Designing a nanobody against the ribonuclease P protein component

The target is the protein component of ribonuclease P: MKKFNSIKKNSDFQKVYRTGRSFANKLLVMYVIKTEREDTRIGISVSKKVGNSVVRHHITRLVRESYRLNKDRVKTGLDIVVVARAAAKESDFKKIESAYLHLCGLHNILENRSENID

The starting binder is a nanobody: DVQLVESGGGLVQAGGSLRLSCAASGFTFSKYEMYWGRQAPGKGREWVSDIDPSGGYTYYASSVKGRFTISRDNAKNTLYLQMNNLKPEDTALYYCVKEDIRGSPGFDVWGQGTQVTVSS

Backbone model:
Amino acid sequence: MKKFNSIKKNSDFQKVYRTGRSFANKLLVMYVIKTEREDTRIGISVSKKVGNSVVRHHITRLVRESYRLNKDRVKTGLDIVVVARAAAKESDFKKIESAYLHLCGLHNILENRSENID
Amino acid sequence: DVQLVESGGGLVQAGGSLRLSCAASGFTFSKYEMYWGRQAPGKGREWVSDIDPSGGYTYYASSVKGRFTISRDNAKNTLYLQMNNLKPEDTALYYCVKEDIRGSPGFDVWGQGTQVTVSS
Repeated sequence: MKKFNSIKKNSDFQKVYRTGRSFANKLLVMYVIKTEREDTRIGISVSKKVGNSVVRHHITRLVRESYRLNKDRVKTGLDIVVVARAAAKESDFKKIESAYLHLCGLHNILENRSENID
Repeated sequence: DVQLVESGGGLVQAGGSLRLSCAASGFTFSKYEMYWGRQAPGKGREWVSDIDPSGGYTYYASSVKGRFTISRDNAKNTLYLQMNNLKPEDTALYYCVKEDIRGSPGFDVWGQGTQVTVSS
């Protein structure tokens, strides 16, 4: 339930696009803004050029899983939007996860130290 | 309102080149991935190429890879398509496209298109 905290409102997506910094790689574009919320949320969009609805749903699932498996490493209080580009259509989970984490790194949104001080 | 105005099409002999331009307005151009699409007579719309917001990452349909180059100038809000070694099968109406992404109104925005005709 909380593992899939997603952006729901169109206006929230639009705010992230307009005001967020973006980075891209071959497979994905990632937009990030800081919010006043305590939790981090993800929105996912998949280009229609990726394929039909079945293929797009599959790619959406791979991006969502990349976020889910790595969410404890991601800073809180963010709205993240990930757009899967046409090149993603032939990618497996490992490639999508690597692309996702690469962009997290470029955005400097990974927790890389202090939470390790248990 | 989002507006996309294509130009640069025309009649060219096979093997020739054309450069298409697309003037964009009504949105922050540099924040969005941009696309070229085309539609040949009697056929459906076909994706041709895309470019990320910064211009650093491009992707091409296999039918045009190596012959077409997409680029953008974010300072001028302009998208480009350099088309080299044109073939008769490249004959189509070429469209600049801002694809609907999740959270948008649910509609792609397509320009009115610019005609490219490649004679043999």

Numbering is sequential along each chain and follows no antibody scheme. Nothing here rests on measured binding; all structures and outcomes are predicted.

The nanobody's Glu33, Asp50, Glu99 and Asp108 face a basic patch formed by target Lys48, Lys49 and Arg85. Its CDR2 loop lies across target Ala24, Val29, Ala86 and Ala87, while CDR1 and CDR3 meet at target Tyr17. Each mutant is built on and compared with the running best, initially this design, and only favorable mutants are carried forward. Swaps always refer to the binder.

1. Problem: Binder Ile101 rests against target Tyr17 and Val83, while binder Gly103 grazes target Asn10, Phe13 and Gln14. What does I101T/G103W do? Solution: The mutant is computed to be unfavorable. It cannot be placed reliably, so its contacts are unknown. Lost hydrophobic surface or added bulk could be responsible.

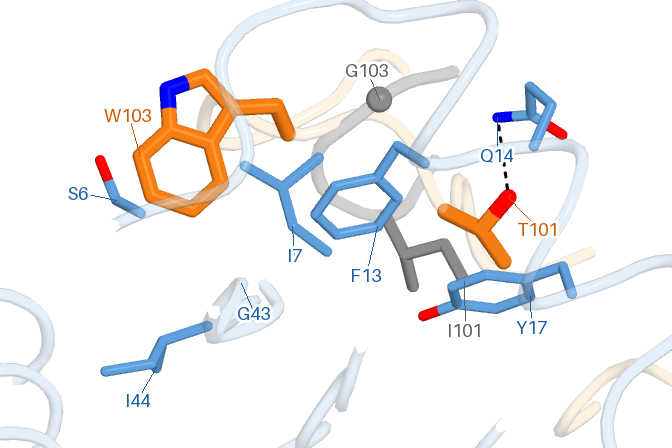
I101T/G103W near target Phe13, Gln14 and Tyr17, with old side chains gray, new ones orange and target residues blue. The close-ups each come from a single predicted structure, whose polar contacts are dashed; the text counts only contacts that most of the models share.

2. Problem: How does G103V fare, changing only the glycine that skims target Phe13 and its neighbors? Solution: This swap is computed to be unfavorable. No dependable binding mode emerges; CDR3 may need glycine's small size or backbone freedom.

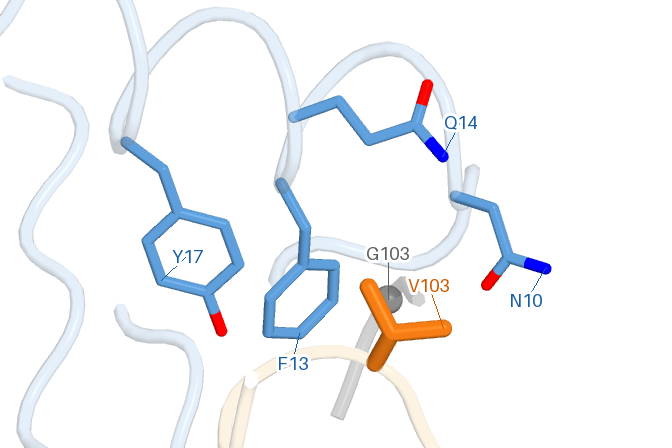
G103V overlaid on the earlier pose, near target Asn10, Phe13 and Gln14.

3. Problem: Binder Asp50 forms a salt bridge with target Arg85, and binder Tyr59 covers target Ala86 and Ala87. What follows from D50W/Y59I? Solution: The computed effect is strongly unfavorable. The new contacts are uncertain, but losing either the charge pair or the flat aromatic cover could matter.

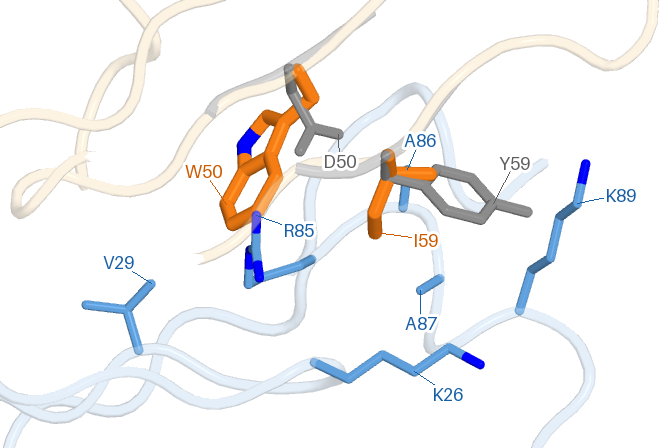
D50W/Y59I overlaid on the earlier pose, near target Arg85, Ala86 and Ala87.

4. Problem: Y35A/Y59T replaces the rings lying against target Lys49 and against target Ala86 and Ala87, respectively. What happens? Solution: The pair is computed to be strongly unfavorable, with no trustworthy placement. Shorter side chains may leave gaps, though neither swap is isolated.

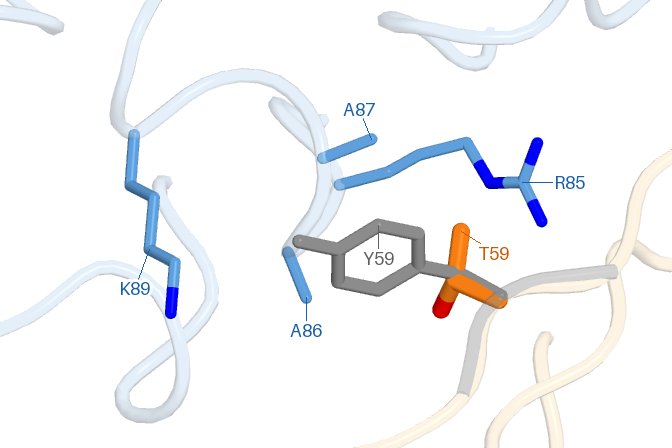
Y59T overlaid on the earlier pose, near target Ala86 and Ala87.

5. Problem: Binder Glu99 hydrogen-bonds to target Ser47 and the Lys48 backbone and pairs with target Lys49. Binder Asp108 pairs with target Lys48. What about E99D/D108R? Solution: Together they are computed to be unfavorable. The geometry is unresolved, but a shorter acid may miss its partners, and arginine may repel the lysines.

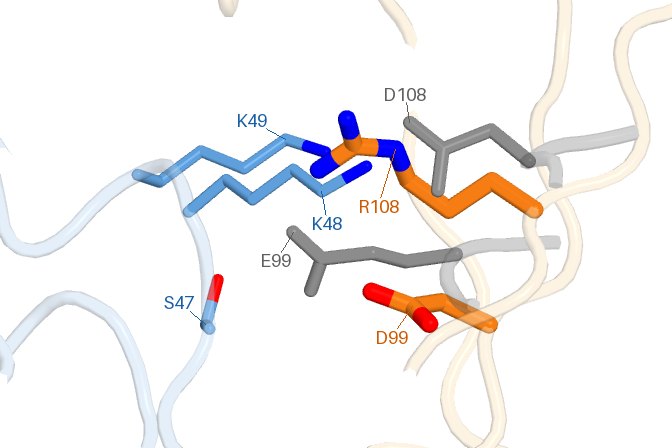
E99D/D108R overlaid on the earlier pose, near target Ser47, Lys48 and Lys49.

6. Problem: What does D50W do alone, replacing an acid paired with target Arg85? Solution: It is computed to be strongly unfavorable, even with binder Tyr59 intact. Without a reliable structure, lost charge and crowding both remain plausible causes.

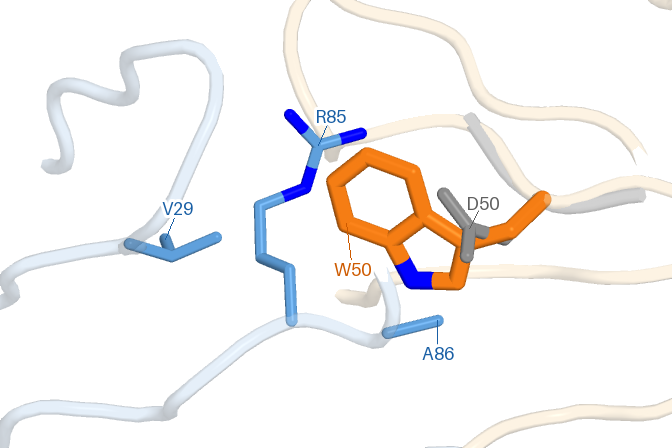
D50W overlaid on the earlier pose, near target Val29, Arg85 and Ala86.

7. Problem: D50T gives that same partner of target Arg85 a small, neutral side chain. How does it fare? Solution: The prediction is again strongly unfavorable, with the placement uncertain. Since small and large replacements both suffer, the missing carboxylate is the likelier cause.

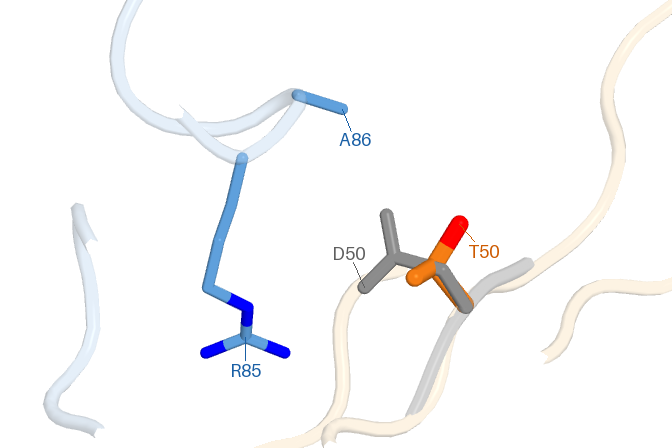
D50T overlaid on the earlier pose, near target Arg85 and Ala86.

8. Problem: Binder Asp52 sits against target Ala24. What is the effect of D52N? Solution: This swap is computed to be strongly unfavorable and yields no dependable complex. The alanine contact does not explain why. Asparagine keeps the shape, so the charge may matter near this basic surface or within CDR2.

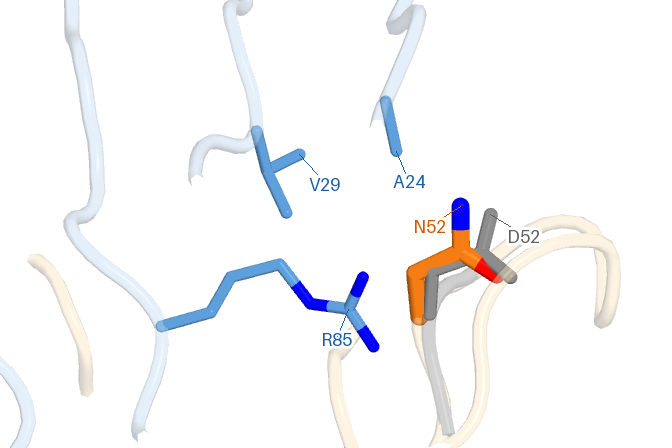
D52N overlaid on the earlier pose, near target Ala24, Val29 and Arg85.

9. Problem: Binder Tyr57 shares target Ala24 with binder Asp52, touches target Asn25, and hydrogen-bonds through its backbone to target Arg85. What does D52G/Y57W do? Solution: The mutant is computed to be strongly unfavorable. Its contacts are unresolved, and losing the aspartate may suffice, leaving tryptophan's role open.

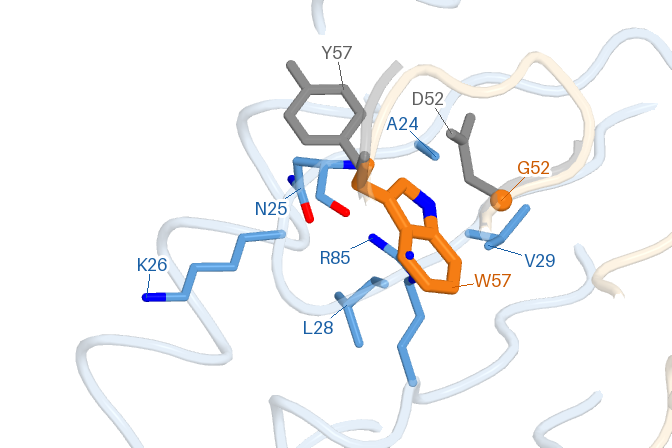
D52G/Y57W overlaid on the earlier pose, near target Ala24, Asn25 and Arg85.

10. Problem: What happens with G103I, where glycine lightly brushes target Asn10, Phe13 and Gln14? Solution: Isoleucine is computed to be strongly unfavorable. The binder has no settled position, and the result reinforces the inference that this loop accommodates glycine better than bulky side chains.

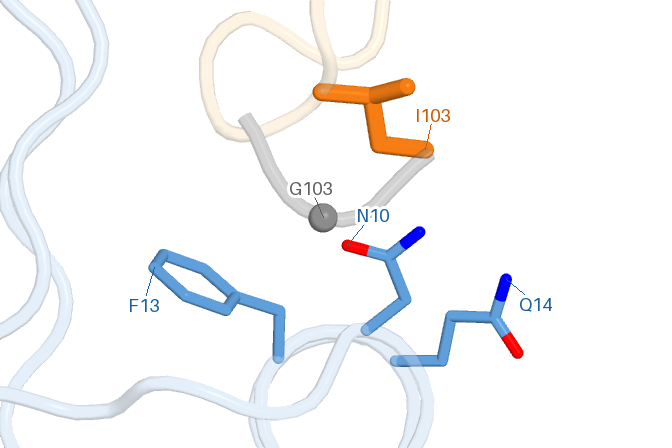
G103I overlaid on the earlier pose, near target Asn10, Phe13 and Gln14.

11. Problem: Binder Tyr35 leans on target Lys49, and binder Glu99 engages target Ser47, Lys48 and Lys49. How does Y35D/E99Q fare? Solution: It is computed to be favorable and becomes the running best. Binder Asp35 forms a salt bridge with target Lys49, while binder Gln99 keeps only a contact with target Ser47. Binder Glu33 and Asp50 now also pair with that lysine, and Asp50 hydrogen-bonds to the target Ala86 backbone. In exchange, binder Ile101 leaves target Val83, and the binder's Arg102 backbone loses hydrogen bonds to target Tyr17 and Ser45. Gathering acids around the lysine probably outweighs these losses, though neither swap can be credited alone.

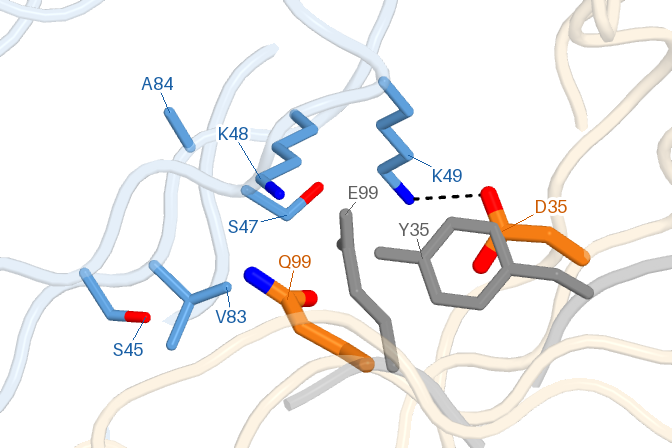
Y35D/E99Q near target Ser47, Lys48 and Lys49.

12. Problem: Binder Asp35 now pairs with target Lys49, and binder Asp52 still touches target Ala24. What follows from D35P/D52E? Solution: The computed result is strongly unfavorable, with no reliable arrangement. Proline removes a charge and may distort the backbone, while glutamate may be too long for its site.

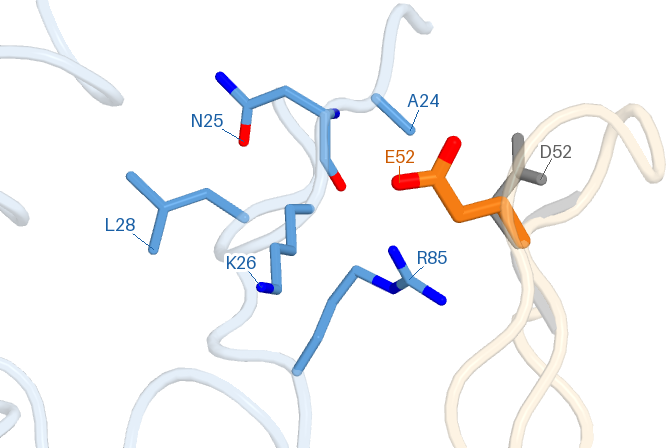
D52E overlaid on the earlier pose, near target Ala24, Asn25 and Arg85.

13. Problem: D52K reverses the charge of the residue beside target Ala24. What is the outcome? Solution: The reversal is computed to be strongly unfavorable. New contacts cannot be assigned, but the result fits a preference for a short acid here.

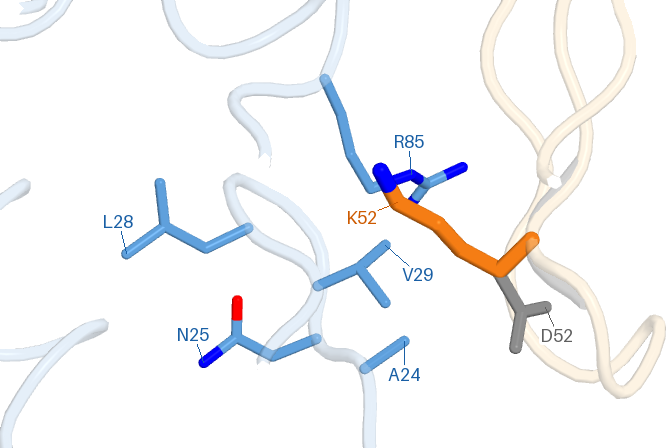
D52K overlaid on the earlier pose, near target Ala24, Val29 and Arg85.

14. Problem: Binder Tyr57 lies over target Ala24 and Asn25, whereas binder Ser104 has no consistent partner. What does Y57T/S104L do? Solution: These swaps are computed to be strongly unfavorable together, leaving the complex ill defined. Losing the ring is a plausible cause, although leucine could also disturb CDR3.

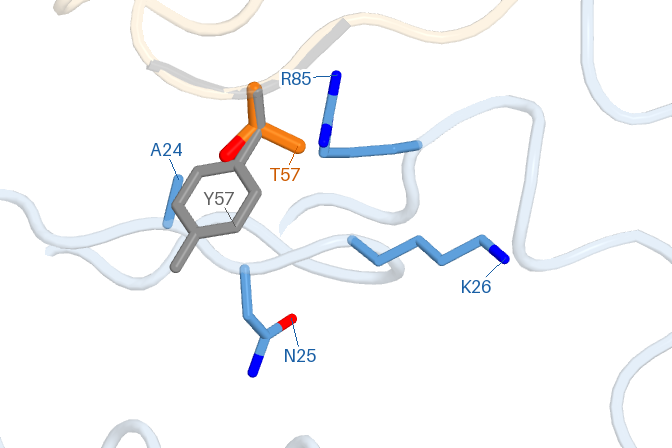
Y57T overlaid on the earlier pose, near target Ala24, Asn25 and Lys26.

15. Problem: Binder Glu33 forms salt bridges with target Lys49 and Arg85. How does E33Q fare? Solution: It is computed to be strongly unfavorable. Its contacts are uncertain, but glutamine preserves size while removing charge, which suggests that the salt bridges matter.

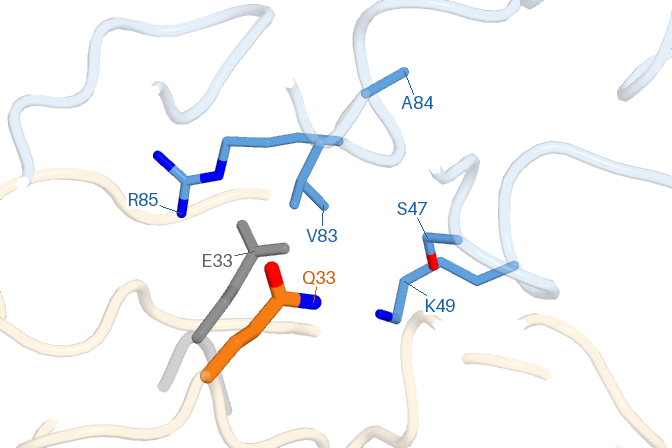
E33Q near target Ser47, Lys49 and Arg85.

16. Problem: D35E/Y57D lengthens an acid paired with target Lys49 and replaces the ring over target Ala24 and Asn25. What happens? Solution: The prediction is strongly unfavorable, without a credible placement. Aspartate may cover the alanine poorly, or glutamate may fit badly among the neighboring acids.

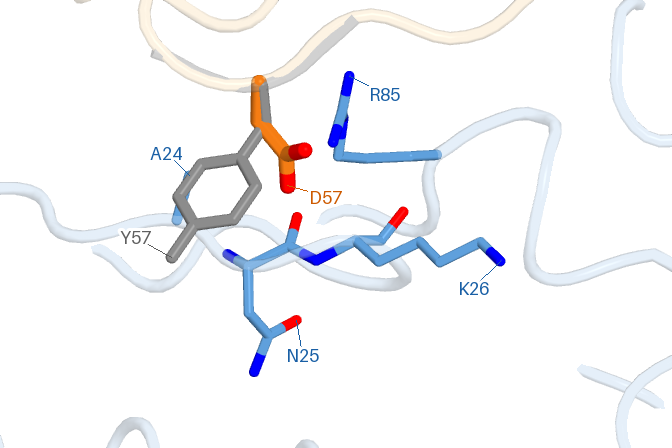
Y57D overlaid on the earlier pose, near target Ala24, Asn25 and Lys26.

17. Problem: Binder Tyr32 rests against target Tyr17. What is the effect of Y32M? Solution: The swap is computed to be strongly favorable and joins the running best. Methionine keeps the contact with target Tyr17. Binder Lys31 gains a hydrogen bond to the target Arg18 backbone, binder Ile101 trades target Gln14 for target Tyr31, and the binder's Arg102 backbone regains its bond to target Ser45. A flexible, nonpolar side chain may fit the target's ring better and let both loops settle.

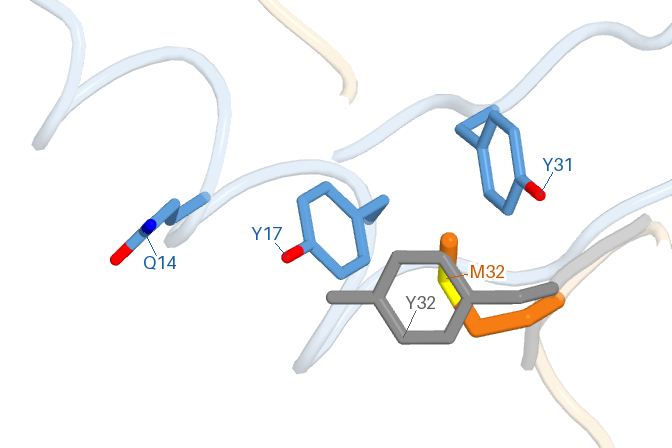
Y32M near target Gln14, Tyr17 and Tyr31.

The best design overall carries Y32M/Y35D/E99Q: DVQLVESGGGLVQAGGSLRLSCAASGFTFSKMEMDWGRQAPGKGREWVSDIDPSGGYTYYASSVKGRFTISRDNAKNTLYLQMNNLKPEDTALYYCVKQDIRGSPGFDVWGQGTQVTVSS

It is computed to be far more favorable than the start, with moderate confidence in the predicted interface.

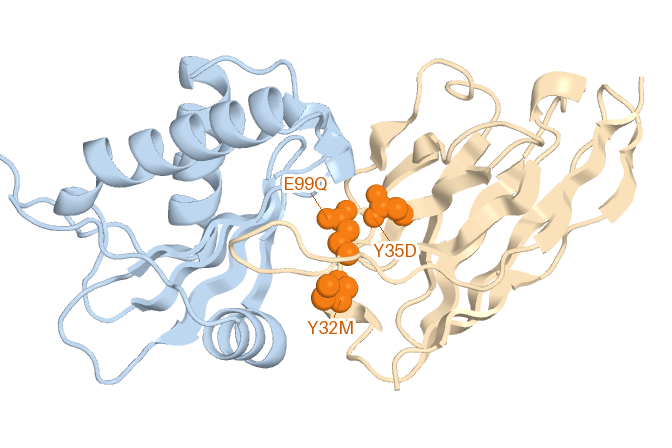
The final complex, with the target pale blue, the binder pale orange and the side chains changed by Y32M/Y35D/E99Q as orange spheres.

The predictions favor a cluster of binder acids, Glu33, Asp35 and Asp50, around target Lys49 and Arg85. Single swaps support Glu33 and Asp50, while Asp35 is favored in combination with neutral Gln99. At binder position 52 they favor aspartate, for reasons its contacts leave unclear. Against target Tyr17 they favor methionine over tyrosine at binder position 32. Binder Tyr57, Tyr59 and Ile101 cover largely nonpolar target surface and appear worth keeping, though that evidence comes from paired swaps. The predictions argue against neutralizing binder positions 33, 50 or 52, making position 52 positive, or replacing binder Gly103 with a bulky side chain.